The binder covers a helical patch on a MarR family transcriptional regulator from Lachnospiraceae. Methionine and leucine side chains make the middle of the patch greasy, with glutamates at one end and arginine and lysines at the other.

Target sequence: MDAHQESEVQEFNRLYKELDELYHDIALKLGISDSALAVLYTVCVQGDGCLQRDVCREAYISKQTVNSSVRRLEKDGFIYLEESTGRDKHICLTAMGKAFVEEKIRPILDVENGAFLEMTAEERTMFILLSRKYVKNFQRRVKKMLEELT

Starting design, a 79-residue minibinder: SNEEDQEEGKRKLRKAMSIVDKLYTDLTPEERKANMDKASKILSDLQDSVDDDDDDDMSEFNAMLKMVTNMLKELIAEQ

The binder meets this surface with its first and third helices. Its M17, V20, M64, M67 and M71 cover the target's M126, L129 and L130. At the acidic end, binder K10 and R14 meet target E122; at the basic end, binder D21, Y24 and E74 reach target R132, K133 and K136. All structures and binding effects here are computed, and it would take experiments to confirm them.

## Round 1: R14M

With R14M, computed binding goes down. The arginine, on helix 1, lies against the target's A121 and E122 and forms a salt bridge with E122. Methionine touches the same residues but has no charge, so the missing bridge is the likely cost.

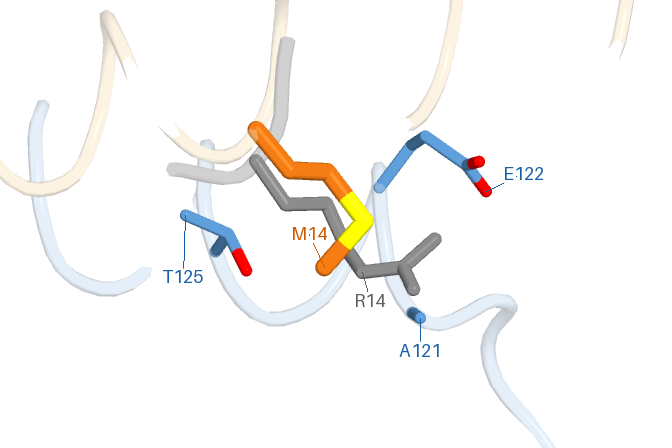
R14M beside target A121, E122 and T125, with the old side chain in gray, the new one in orange and target residues in blue. Each close-up shows one of several predicted models, with close polar atoms joined by dashes; the text counts only contacts that most of the models share.

## Round 2: A34R

A34R leaves computed binding about level. The position is on helix 2, where neither alanine nor arginine makes lasting contact with the target. The working design keeps its alanine.

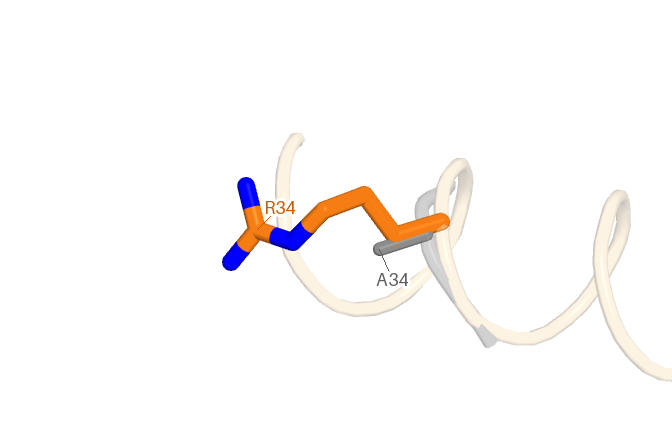
A34R, with no target residue near enough to draw.

## Round 3: S18G+D21R+M64R+M71H

Computed binding goes down sharply with S18G+D21R+M64R+M71H. The variant has no reliable placement on the target, so only the old contacts offer clues. D21R puts a positive charge where aspartate paired with target R132, and helix 3 loses methionines that covered target M126, L129 and L130. Glycine may also loosen helix 1.

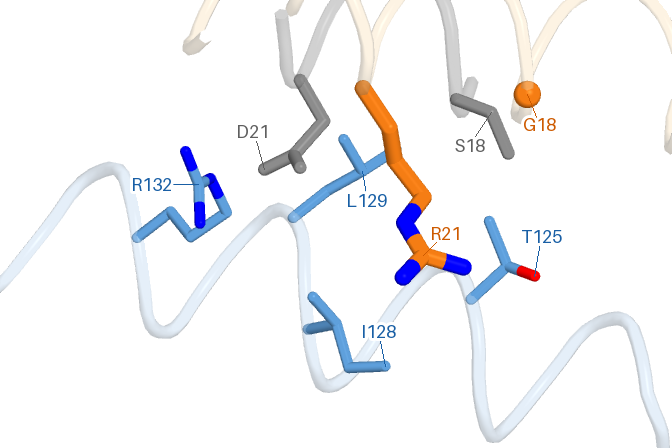
D21R and S18G near target T125, I128, L129 and R132.

## Round 4: R14K+M17A+S18T+M64E

R14K+M17A+S18T+M64E sends computed binding far down, leaving the binder's position uncertain. Alanine is too short to replace M17 across target T125, M126 and L129, while M64E brings a negative charge toward target E122 and E123. Both are plausible causes, but neither is tested alone.

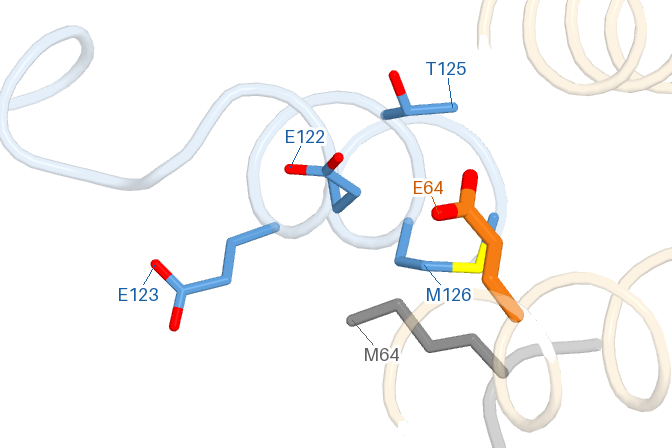
M64E facing target E122, E123, T125 and M126.

## Round 5: K10H

Computed binding goes down with K10H. Old and new side chains both touch target E122 from helix 1, so the contacts alone do not explain the drop. A flexible, positive lysine may suit this acidic neighbor better than a mostly neutral ring.

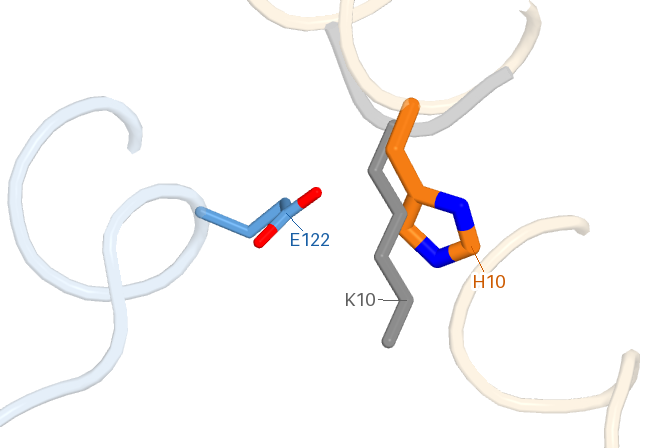
K10H next to target E122.

## Round 6: D21S

With D21S, computed binding goes up. The aspartate on helix 1 formed a salt bridge with target R132; serine gives that up and rests against target L129. Meanwhile the binder's loop residue D26 gains a salt bridge with target K136. A small, neutral side chain may sit more comfortably beside the leucine and let the loop settle. D21S joins the working design.

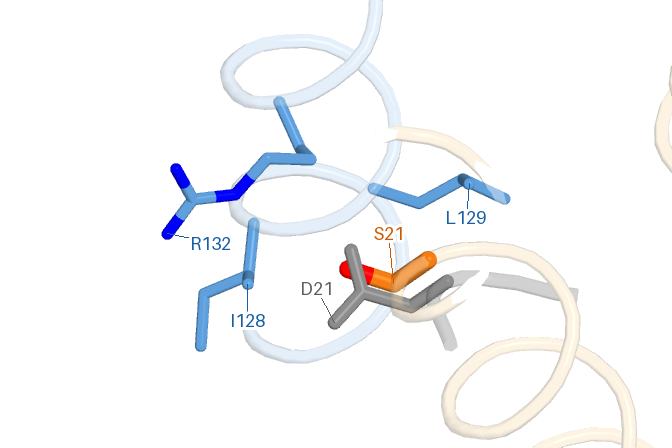
D21S among target I128, L129 and R132.

## Round 7: K10Q+M17F+Y24F+V68F

K10Q+M17F+Y24F+V68F takes computed binding steeply down, and no dependable complex emerges. Rigid rings replace the flexible M17 and the small V68, which only grazed target M126 and L129, so crowding is possible. The binder also loses the charge of K10 and the hydroxyl of Y24, making the cause hard to single out.

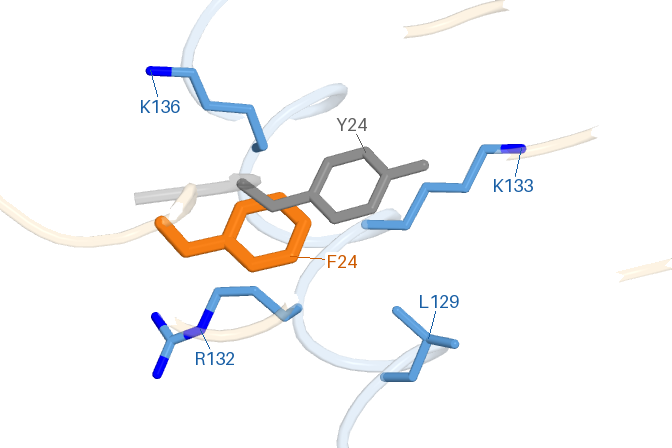
Y24F laid onto the earlier design's pose, with target L129, R132, K133 and K136.

## Round 8: R14Q+V20L+V68P+M71Q

Computed binding goes a long way down with R14Q+V20L+V68P+M71Q. How this variant would dock is unclear. Glutamine cannot keep R14's salt bridge with target E122, and it is a polar substitute for M71 over target L129 and L130. Proline probably disrupts helix 3, and V20L adds bulk against target L129.

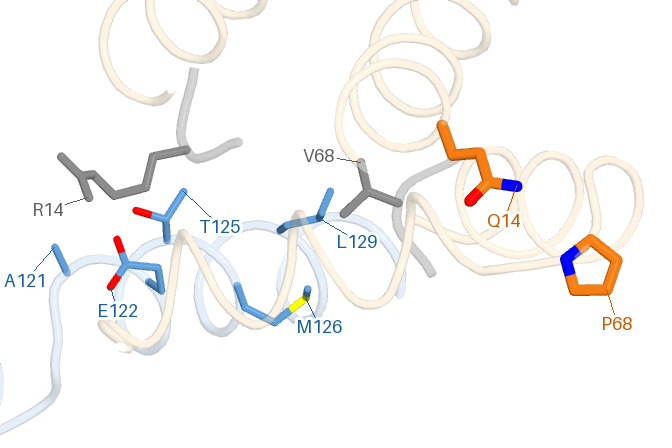
R14Q and V68P laid onto the earlier design's pose, near target A121, E122, T125, M126 and L129.

## Round 9: E60D

After E60D, computed binding is essentially unchanged. The glutamate on helix 3 sits close to the like charge of target E123, and the shorter aspartate draws back from it. Elsewhere, binder T25 loses touch with target R132. The effects may cancel, or both may be minor; the working design retains E60.

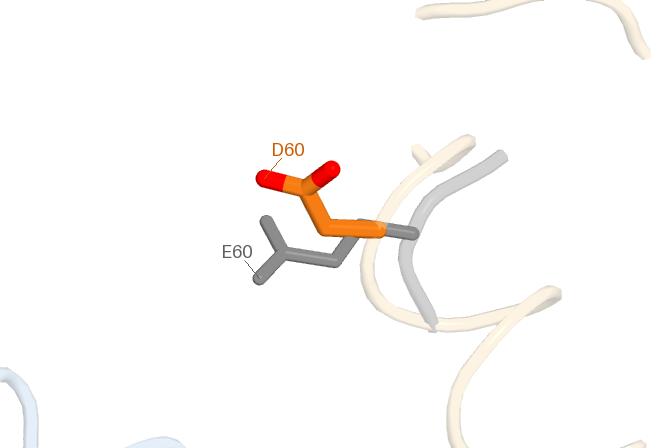
E60D, with no target residue close enough to show.

## Round 10: K10I+M17I+Y24F+V68I

For K10I+M17I+Y24F+V68I, computed binding goes down heavily, and the complex cannot be modelled with confidence. Isoleucine branches near the backbone and may not follow M17's path across target T125, M126 and L129. As in round 7, K10's charge and Y24's hydroxyl also disappear. Greasier side chains do not automatically fit a greasy patch.

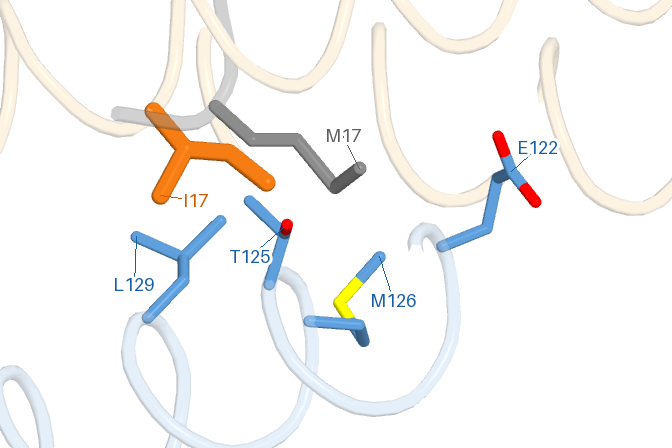
M17I laid onto the earlier design's pose, against target E122, T125, M126 and L129.

## Round 11: V20I+D26T+M67K+E74Q

V20I+D26T+M67K+E74Q drives computed binding far down, with no trustworthy docking arrangement. The binder gives up the charges that paired D26 with target K136 and E74 with target K133. It also places lysine where M67 covered target M126. Weakening the edge and the oily center together could account for the result.

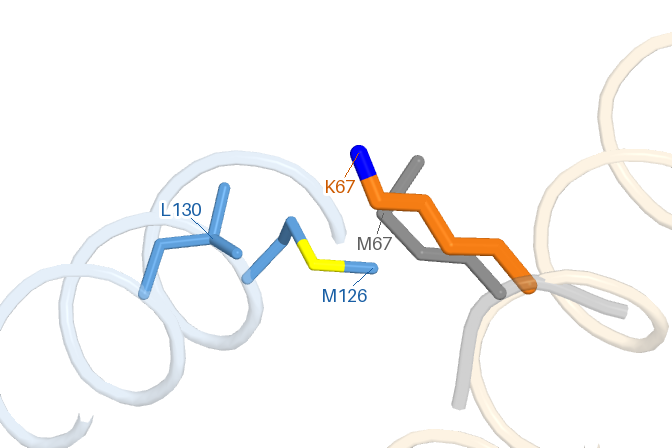
M67K beside target M126 and L130.

## Round 12: Q6K+S18R+R32M+I76K

Computed binding goes up with Q6K+S18R+R32M+I76K. Position 18 on helix 1 only brushes target T125, as serine or arginine, and the other positions, spread over all three helices, stay clear of the target. The contacts do not explain the gain, and no single swap can take the credit. All four enter the working design.

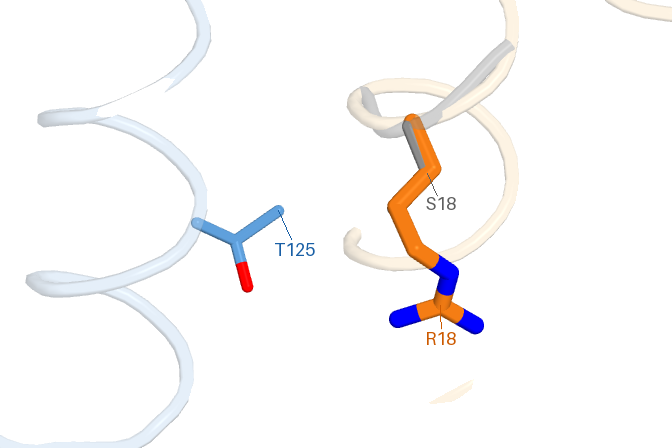
S18R near target T125.

## Round 13: K10M+R14A+D26E+M71Q

With K10M+R14A+D26E+M71Q, computed binding goes down by a wide margin, and the binder finds no convincing position. Both positive side chains facing target E122 are gone, which probably hurts, given rounds 1 and 5. M71Q again puts an amide by the target's leucines, while D26E lengthens the partner of target K136.

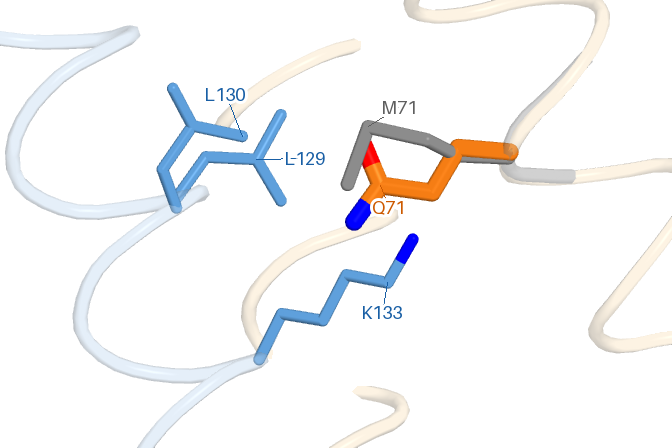
M71Q laid onto the earlier design's pose, with target L129, L130 and K133.

## Round 14: M17Q+T28S+E31Q+F61I

M17Q+T28S+E31Q+F61I brings computed binding down. Glutamine keeps M17's contacts with target T125, M126 and L129 and adds a hydrogen bond to the backbone of target E122. The new I61 also reaches E122, and binder V68 meets M126, while positions 28 and 31 remain off the interface. However, binder R14 loses target T125 and binder M64 loses target M126. A polar group in the greasy center may cost more than its hydrogen bond returns, though the swaps are not separated.

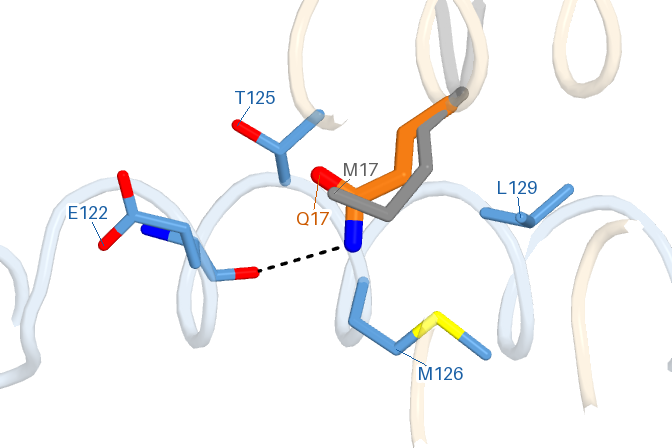
M17Q among target E122, T125, M126 and L129.

## Round 15: R14A+K22R+Y24I+D26L

Computed binding goes down drastically with R14A+K22R+Y24I+D26L, and the binding geometry is left unresolved. R14 and D26 supplied salt bridges at opposite ends of the patch, to target E122 and K136, and neither replacement can form one. Isoleucine also lacks the reach of Y24. K22 had no regular target contact to lose.

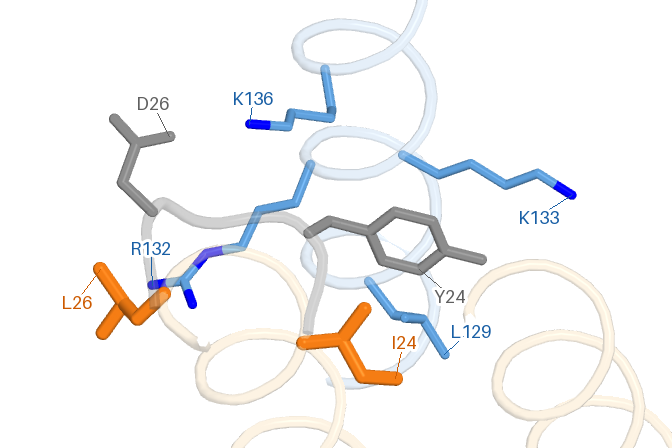
Y24I and D26L laid onto the earlier design's pose, by target L129, R132, K133 and K136.

## Round 16: Y24H

With Y24H alone, computed binding goes sharply down. The tyrosine at the end of helix 1 spans target L129, R132, K133 and K136. Histidine holds on to R132 and K133 but loses L129 and K136. The larger ring seems to link the greasy center to the long side chains of the basic edge.

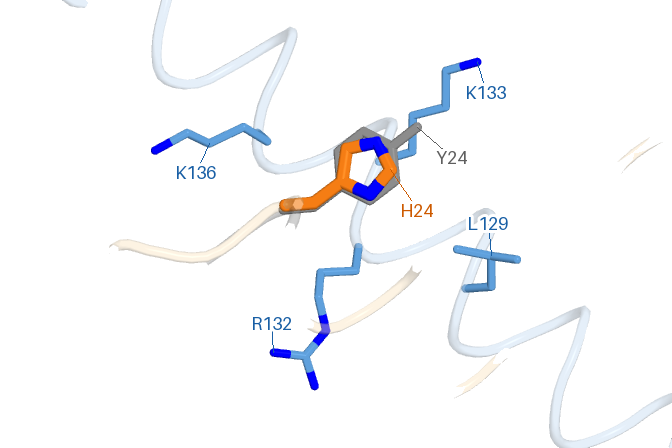
Y24H with target L129, R132, K133 and K136.

## The resulting design

The best design is the one from round 12, carrying Q6K+S18R+D21S+R32M+I76K. Its predicted binding is far above that of the starting design, and its interface is modelled with confidence.

Final sequence: SNEEDKEEGKRKLRKAMRIVSKLYTDLTPEEMKANMDKASKILSDLQDSVDDDDDDDMSEFNAMLKMVTNMLKELKAEQ

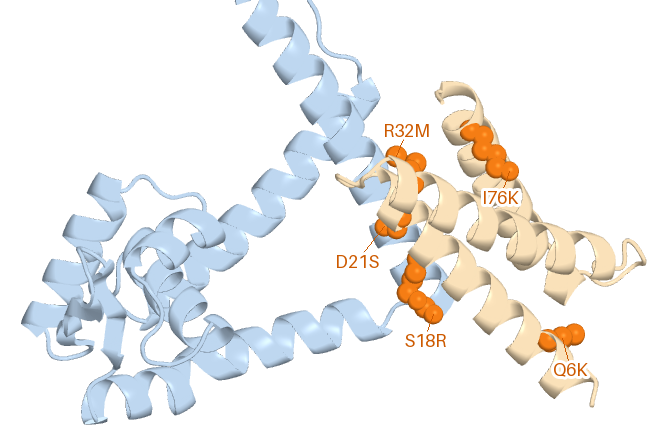
The whole final complex, with the target in pale blue, the binder in pale orange and side chains that differ from the start as orange spheres.

## What this target wants

The predictions favor a nonpolar center with matching charges at either end. Binder M17, V20, M64, M67 and M71 cover target M126, L129 and L130. Every variant that alters them fares worse, but always alongside other swaps, so their individual roles remain inferred.

Single swaps give firmer guidance. At the acidic end, the predictions favor arginine at binder position 14 and lysine at 10, both facing target E122. At the basic end, they favor tyrosine at 24, reaching from target L129 to K136, and a small, neutral serine at 21, even at the price of a salt bridge. Binder D26 and E74 pair with target K136 and K133, though neither is tested alone.

The changes to avoid, by these predictions, are removing the positive charges near target E122 and shrinking the ring of binder Y24. Charged, polar or bulkier replacements in the center also look risky, as does proline in helix 3.